Nanobody substitutions against a DUF1971 domain-containing protein

A lone tryptophan, set on a strand among hydrophobic side chains, marks this site on a DUF1971 domain-containing protein from Alphaproteobacteria. Loops rich in proline and charged residues complete the surface. All structures and binding effects described here are inferred by computation, not observed in experiments.

Target sequence: MSDPDIQVSRAQPYRSTPIFDENSLPVALRERHDTKPGVWGLIRVLEGRLKLTILDPLYEAILEPDRPGVVIPQQPHFVTPIGAMKMQVDFYKEPPSTEP

Starting nanobody, numbered sequentially along the chain: QVQLVESGGGSVQAGGSLRLSCAASGRTSRIYLMAWFRQAPGKERENVAVILIGPGYTYYAESVKGRFTISRDNAKNTVYLQMNSLKPEDTAVYYCAADVKYSRPTGSPSGYKYWGQGTQVTVSS

This is the structural model for those sequences.
């Protein structure tokens, strides 16, 4: 498949976290962690701002409601709230769509 | 608002290697995708490789898999195309492209807002 846009139906997450805010976001997500083999993460910000740090190679981005983050299987990363925010992680066994 | 500058093109004999670079400047913080395209005389522009900025996930056209590698240096907002085992069929103008809109990765030229000027690659037999 040379053109990802012709992948037919939207991928569906097989699992999602609860919605977290800046107080309830677990310490484990604020520290270096990764997903299991074959598992992609789509980090969605519902309100506010969240910094995503990917560690190898080093990359930082500010996530917002119109800018989710993607992590690939086994990619070390962590997140840091920037003030008040709400977020949720969806897990996929294939590359997620970056469109809503 | 985003400028792309390619470098590294040139002439090489079949079987040789070249490395292209594409430096992005301007408002680069929202770039999601960078890609290489090529256009041979009389042909339509075709995708060669795509990289998802941040995670580093890559896609390749079937004709270049195993021979070409796209990679990035996020600190410099630069992507590279390492081209090995070059064939005369790889002769083309190579273009760097980028997109800042939140959209799915695509091999279609219409999916990219920003384009470089192109750099010529010529592979002689």
């Amino acid at each position: 498949m040379s053109d990802p846009d012709i992948q037919v139906s939207r991928a569906q997450p097989y699992r999602s976290t609860p919605i977290f805010d800046e107080n309830s976001l677990p310490v484990a997500l604020r520290e270096r962690h990764d997903t299991k083999p074959g598992v992609w993460g789509l980090i969605r910000v519902l309100e506010g701002r969240l910094k995503l740090t990917i560690l190898d190679p080093l990359y930082e981005a500010i996530l917002e409601p119109d800018r989710p983050g993607v992590v690939i299987p086994q990619q070390p990363h962590f997140v840091t709230p920037i003030g008040a925010m709400k977020m949720q992680v969806d897990f996929y066994k294939e590359p997620p769509s970056t469109e809503p | 608002q985003v400028q792309l500058v390619e470098s590294g093109g040139g002439s090489v004999q079949a079987g040789g290697s070249l490395r292209l670079s594409c430096a992005a400047s301007g408002r680069t913080s929202r770039i999601y995708l960078m890609a290489w395209f090529r256009q041979a005389p009389g042909k339509e522009r075709e995708n060669v490789a795509v990289i998802l900025i941040g995670p580093g996930y890559t896609y390749y056209a079937e004709s270049v898999k195993g021979r070409f590698t796209i990679s990035r240096d996020n600190a410099k907002n630069t992507v590279y195309l390492q081209m090995n085992s070059l064939k005369p069929e790889d002769t083309a103008v190579y273009y760097c492209a980028a997109d800042v809109k939140y959209s799915r990765p695509t091999g279609s030229p219409s999916g990219y807002k920003y384009w470089g000027q192109g750099t010529q690659v010529t592979v002689s037999s």

At the start, the binder's CDR1 meets target Asp66 and Arg67, CDR2 covers target Trp40, Val70 and Ile72, and CDR3 reaches target Thr98 and Glu99.

The first mutant puts asparagine in place of Thr106, a CDR3 residue that grazes target Asp5. The substitution is predicted to be beneficial and is kept. Asn106 has no lasting partner, but binder Tyr102 now rests on target Pro96, suggesting an indirect effect on loop shape.

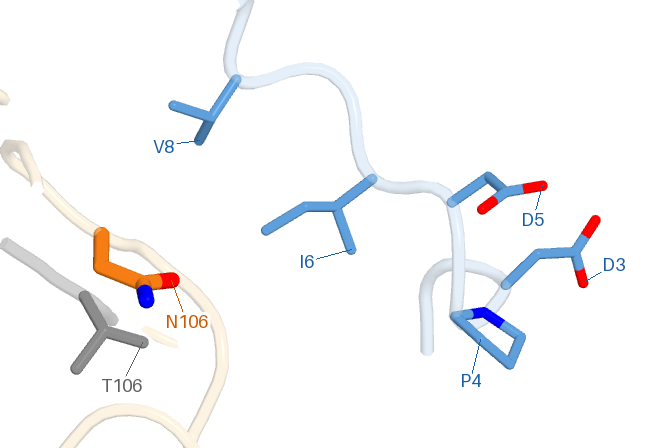
Asparagine in place of Thr106 near target Asp5 and Ile6, with the old side chain gray, the new one orange and target residues blue. Here and below, any dashes link polar atoms that lie close in one sampled model; some don't hold up in repeat predictions, and the text doesn't count them.

Next come isoleucine in place of Tyr32 in CDR1 and tryptophan in place of Leu52 in CDR2. The tyrosine lies against target Arg67 and Pro68 and hydrogen-bonds to both, while the leucine skims target Trp40 and Val70. The mutant comes out far behind the best design so far in the prediction. It has no reliable pose, so lost tyrosine contacts and crowding by tryptophan both remain possible causes.

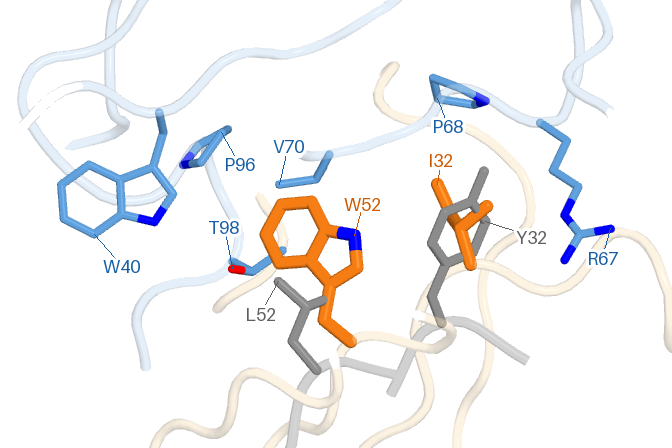
Isoleucine and tryptophan in place of Tyr32 and Leu52, near target Trp40, Arg67 and Val70.

In CDR3, glutamine in place of Arg104 is paired with alanine in place of Ser108. The arginine lightly touches target Val8, Ser9 and Pro96, and the serine has no regular partner. The pair is expected to reduce affinity sharply. No dependable pose emerges, and such light contacts do not explain the loss.

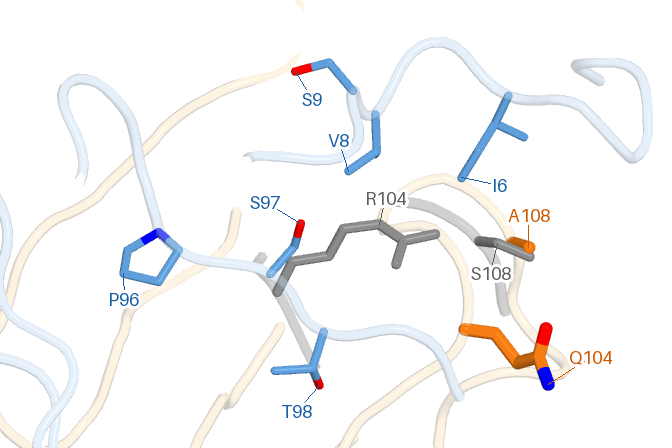
Glutamine and alanine in place of Arg104 and Ser108, overlaid on the earlier pose near target Val8, Ser9 and Pro96.

A CDR1 mutant carries valine in place of Ile31, which brushes target Arg67, and serine in place of Tyr32, which engages target Arg67 and Pro68. It is predicted to weaken binding. Neither new residue holds a contact, and serine is probably too short to stand in for the ring, although valine may share the blame.

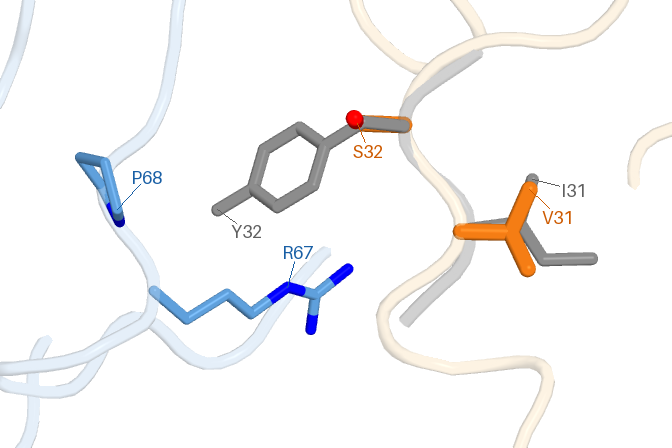
Valine and serine in place of Ile31 and Tyr32, beside target Arg67 and Pro68.

Histidine in place of Tyr102 alters a CDR3 ring that sits on target Val70 and Pro96 and hydrogen-bonds to the proline's backbone. This is predicted to be strongly deleterious. The binder cannot be placed with confidence, and a smaller, more polar ring may suit this hydrophobic patch poorly.

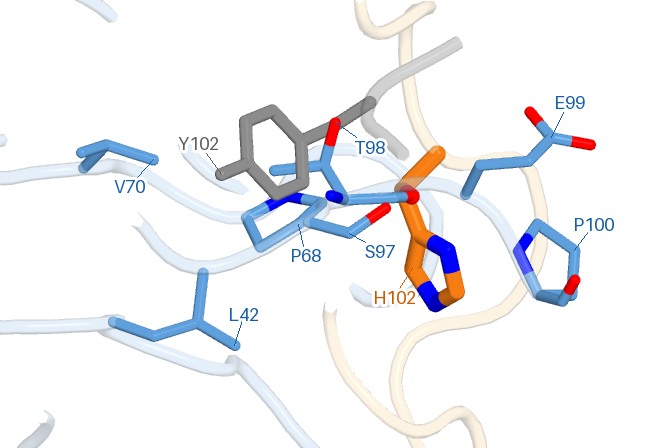
Histidine in place of Tyr102, near target Pro68, Val70 and Thr98.

Also in CDR3, glutamate in place of Val100 comes with arginine in place of Ser103. The valine has no persistent contact, and the serine grazes target Pro96 and Thr98. The mutant comes out ahead in the prediction, and both substitutions carry forward. The Glu100 backbone hydrogen-bonds to target Arg67, while Arg103 finds no stable partner. Binder Tyr32 gains a bond to the backbone of target Val70, but binder Arg30 loses its salt bridge with target Asp66. The new charges may complement target Arg67 and Glu99 at a distance.

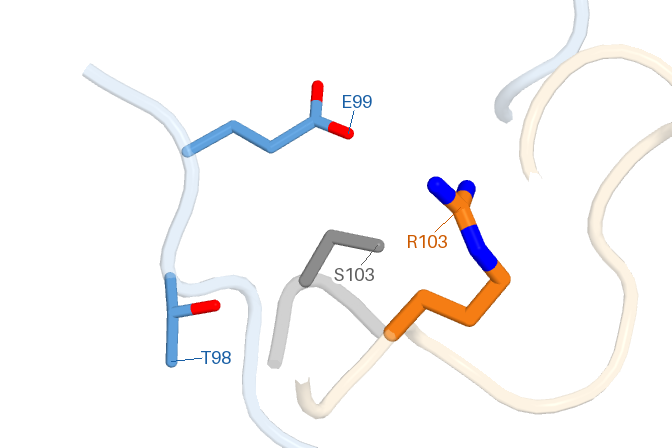
Arginine in place of Ser103, near target Thr98 and Glu99.

The next mutant has leucine in place of Ile31, at the edge of target Arg67, and serine in place of Asp99, a CDR3 residue with no settled contact. Together they are expected to help, and both are kept. Leu31 only brushes target Tyr59 and Arg67, and Ser99 stays unengaged. The benefit may come from loop adjustments, as binder Tyr32 and Leu52 settle onto target Pro68 and Val70, respectively, and the binder's Tyr102 backbone bonds to target Thr98.

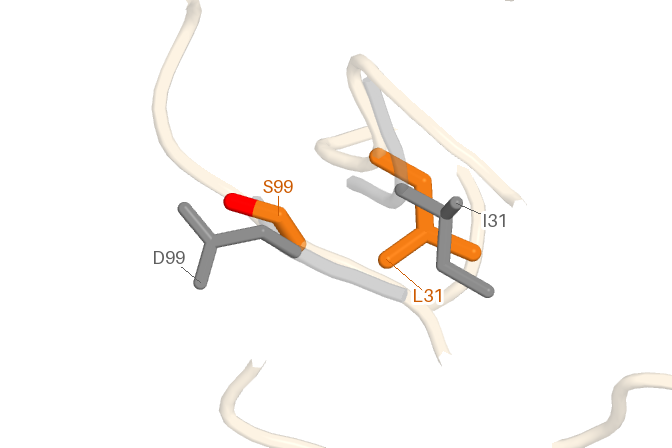
Leucine and serine in place of Ile31 and Asp99, with no target residue near enough to draw.

Arginine in place of Ile53 is then combined with glutamine in place of Arg104. The CDR2 isoleucine leans on target Tyr59, and Arg104 now lies along target Pro95, bonding to its backbone. Binding is predicted to weaken greatly, with no trustworthy pose. Both mutants containing Gln104 fare badly, which points to a role for that arginine without isolating it.

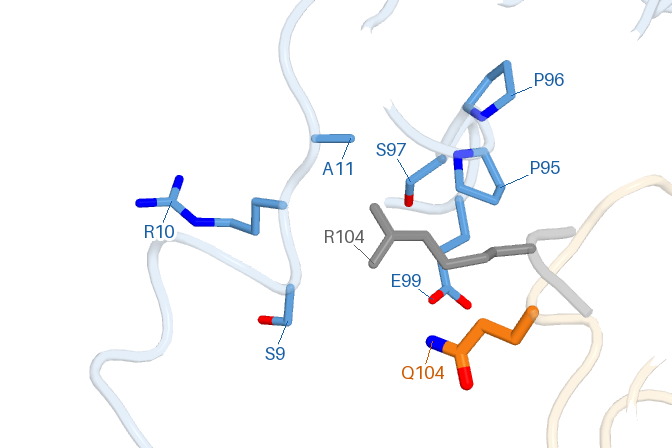
Glutamine in place of Arg104, overlaid on the earlier pose near target Ser9 and Pro95.

Glutamine in place of Gly54 accompanies serine in place of Glu100. The CDR2 glycine sits lightly against target Ile54, Pro57, Tyr59 and Gln75, and the glutamate now only skims target Arg67. This pair is expected to hurt considerably. Gln54 reaches target Tyr59 and the Val70 backbone, while Ser100 makes no steady contact. Binder Ile53 and Pro55 leave target Tyr59 and Ile72, respectively, so the added side chain may displace CDR2.

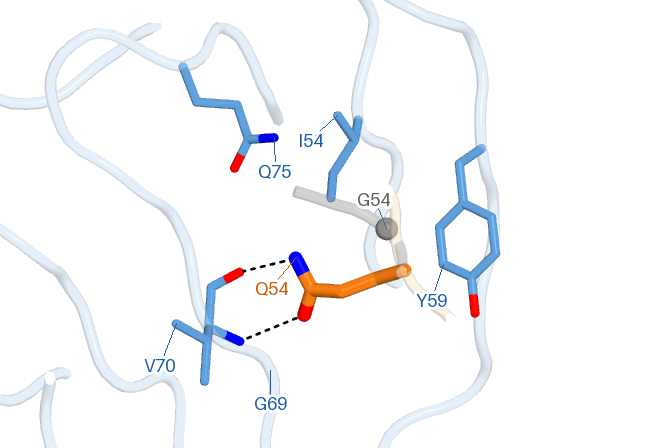
Glutamine in place of Gly54, among target Ile54, Tyr59, Val70 and Gln75.

Threonine in place of Tyr102 changes the ring that now covers target Val70, Pro96 and Thr98. The mutant falls far behind in the prediction. Threonine hydrogen-bonds to the backbones of Pro96 and Thr98, but the packing against Val70 and Pro96 disappears and the binder shifts. Polar bonds apparently cannot replace the ring's broad surface.

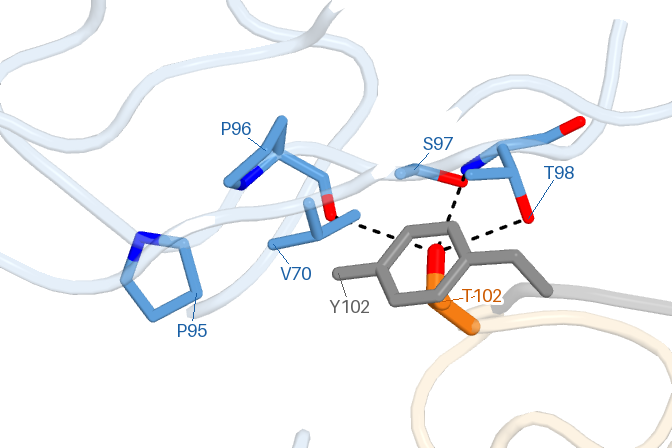
Threonine in place of Tyr102, near target Val70, Pro96 and Thr98.

Glycine in place of Leu33, a CDR1 residue without a lasting contact, is tried with the original valine in place of Glu100, beside target Arg67. The combination is predicted to be highly deleterious. Gly33 remains unengaged and the Val100 backbone bonds to Arg67, but binder Leu52 and Pro55 come off target Val70 and Ile72. Glycine may loosen the support for the loops, or the lost charge may matter.

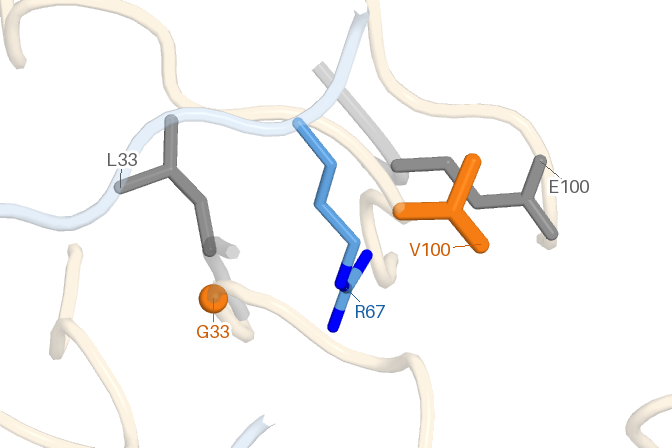
Glycine and valine in place of Leu33 and Glu100, with target Arg67.

Histidine in place of Tyr102 is tried again, now with the tyrosine lying on target Thr98 as well as Val70 and Pro96. It is expected to reduce affinity greatly. Histidine retains these partners, though binder Arg30, Leu52 and Arg104 lose contacts elsewhere. The local contacts do not explain the drop, but tyrosine's larger, less polar ring may fill the space better.

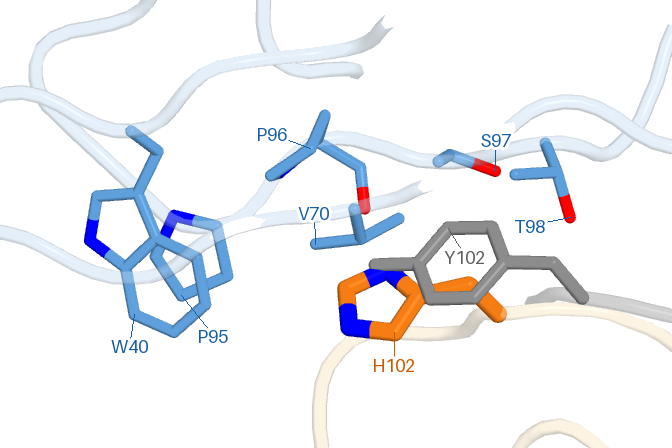
Histidine in place of Tyr102, near target Trp40, Val70, Pro96 and Thr98.

In CDR2, isoleucine in place of Tyr57 changes a residue resting on target Trp40 and Pro95. The substitution is predicted to weaken binding severely. No convincing pose results, and a short, branched side chain probably cannot reproduce the fit of a flat ring against tryptophan and proline.

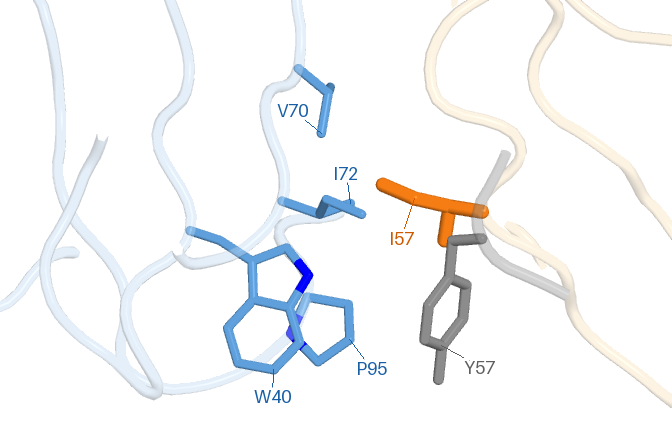
Isoleucine in place of Tyr57, near target Trp40, Ile72 and Pro95.

Leucine in place of Gly111 adds a side chain at a CDR3 position with no regular target contact. It is expected to enhance affinity and joins the best design so far. Leu111 is equally detached from the target, yet binder Tyr32, Tyr57 and Lys101 gain packing against target Thr98, Ile72 and Glu99, respectively. Binder Arg30 gives up a backbone bond to target Arg67 but also escapes a close approach of like charges. Leucine may steady CDR3 in a useful shape.

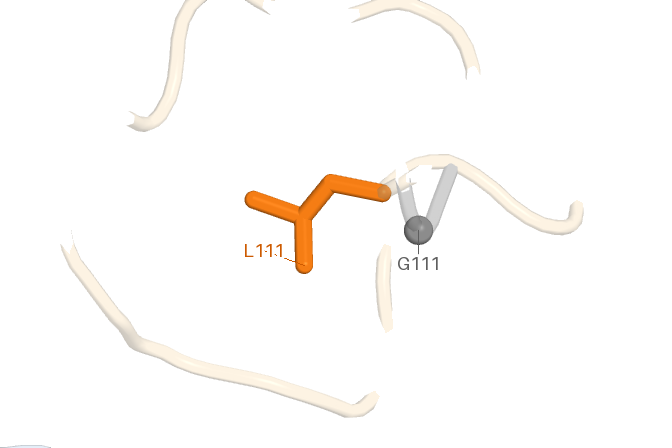
Leucine in place of Gly111, with the old binder overlaid on the new pose and no target residue near enough to draw.

Glutamine in place of Leu31 puts a polar group where CDR1 grazes target Tyr59 and Arg67. The mutant comes out well behind in the prediction. Gln31 brushes only Arg67, and binder Tyr57, Arg103 and Arg104 lose contacts. So small a local change hardly accounts for so large a loss, which may reflect altered loop packing.

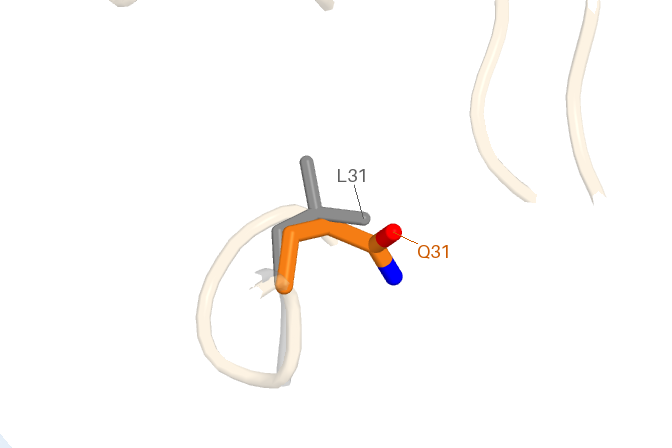
Glutamine in place of Leu31, with no target residue close enough to show.

Arginine in place of the binder's own Tyr59 alters a CDR2 residue at the fringe of target Trp40 and Pro95. This is expected to hurt. Arg59 finds no steady partner, binder Tyr57 leaves target Ile72, and binder Arg104 loses its backbone bond with target Ser9. The ring at position 59 may help position its neighbours.

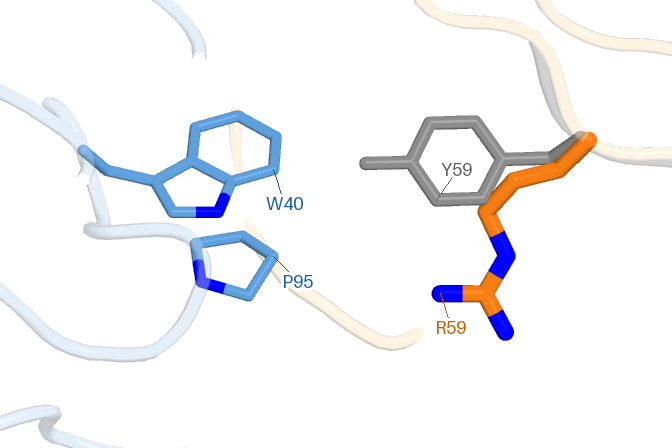
Arginine in place of binder Tyr59, near target Trp40 and Pro95.

Tryptophan in place of Gly54 is combined with leucine in place of Tyr102. The glycine skims target Ile54, Pro57 and Tyr59, while the tyrosine now nestles among target Trp40, Val70, Pro95 and Pro96. The pair is predicted to be very deleterious and yields no reliable pose. Crowding in CDR2, loss of the CDR3 ring or both could be responsible.

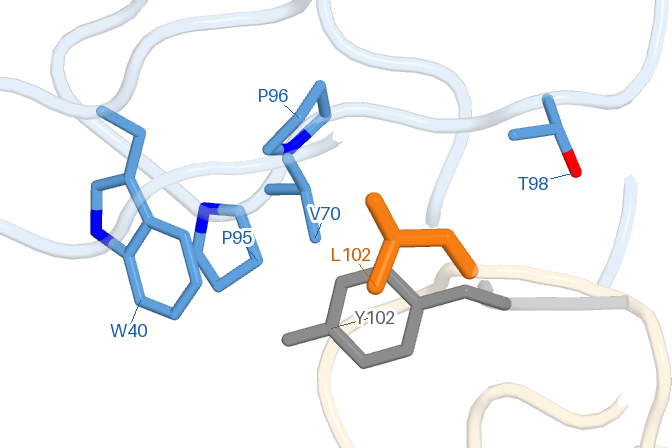
Leucine in place of Tyr102, among target Trp40, Val70, Pro95 and Pro96.

Another mutant has phenylalanine in place of Tyr32 and valine in place of Leu52. The tyrosine contacts target Arg67, Val70 and Thr98 and hydrogen-bonds to the Pro68 backbone, while the leucine grazes target Trp40, Val70 and Ile72. Predicted binding is much weaker. Phe32 lies on Arg67 and Pro68 without the hydrogen bond, Val52 loses touch, and the pose moves, taking binder Tyr102 off target Trp40. The missing hydroxyl is a plausible cause, but cannot be separated from the shorter side chain at position 52.

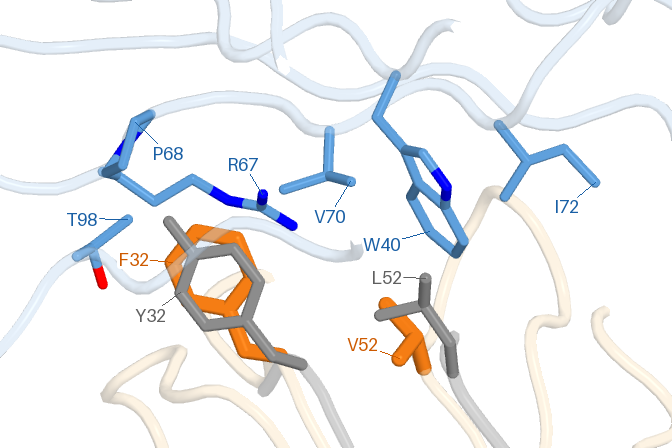
Phenylalanine and valine in place of Tyr32 and Leu52, near target Trp40, Arg67, Pro68 and Val70.

The best design overall carries Leu31, Ser99, Glu100, Arg103, Asn106 and Leu111. It comes out far ahead of the start in the prediction, with a confidently modelled interface.

Final sequence: QVQLVESGGGSVQAGGSLRLSCAASGRTSRLYLMAWFRQAPGKERENVAVILIGPGYTYYAESVKGRFTISRDNAKNTVYLQMNSLKPEDTAVYYCAASEKYRRPNGSPSLYKYWGQGTQVTVSS

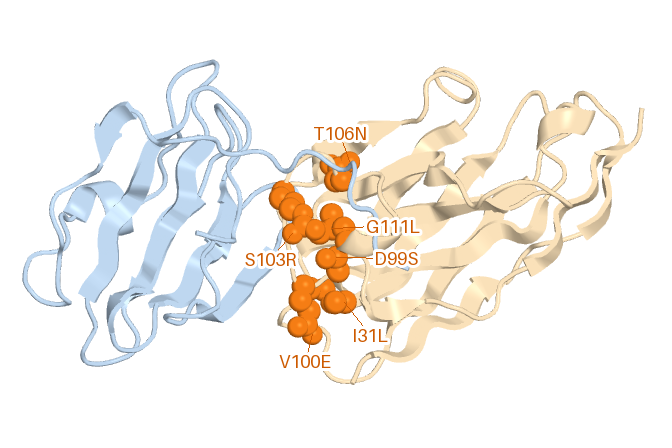
The final complex, with the target pale blue, the binder pale orange and side chains that differ from the start as orange spheres.

The predictions favor tyrosines over this target's hydrophobic strands and neighbouring prolines. The clearest cases are binder Tyr102, against target Trp40, Val70, Pro95 and Pro96, and binder Tyr57, against target Trp40 and Ile72. Binder Tyr32, which lies on target Arg67 and bonds to the Pro68 backbone, also appears important, though it is only changed in pairs. Nonpolar Ile53 and Pro55 in CDR2 extend the packing to target Tyr59, Ile54 and Ile72.

Around that centre, the favored design meets acidic residues with basic ones: binder Arg30 pairs with target Asp66, binder Lys101 and Arg103 with target Glu99, and binder Arg104 with target Glu94. The predicted gains come from positions with little direct contact when changed, and the models prefer leucine at binder positions 31 and 111, asparagine at 106 and tyrosine at 59. They argue against replacing the central tyrosines or putting glutamine at 31 and, less certainly, against adding bulk at Gly54, resizing Leu52 or removing the charge of Arg104.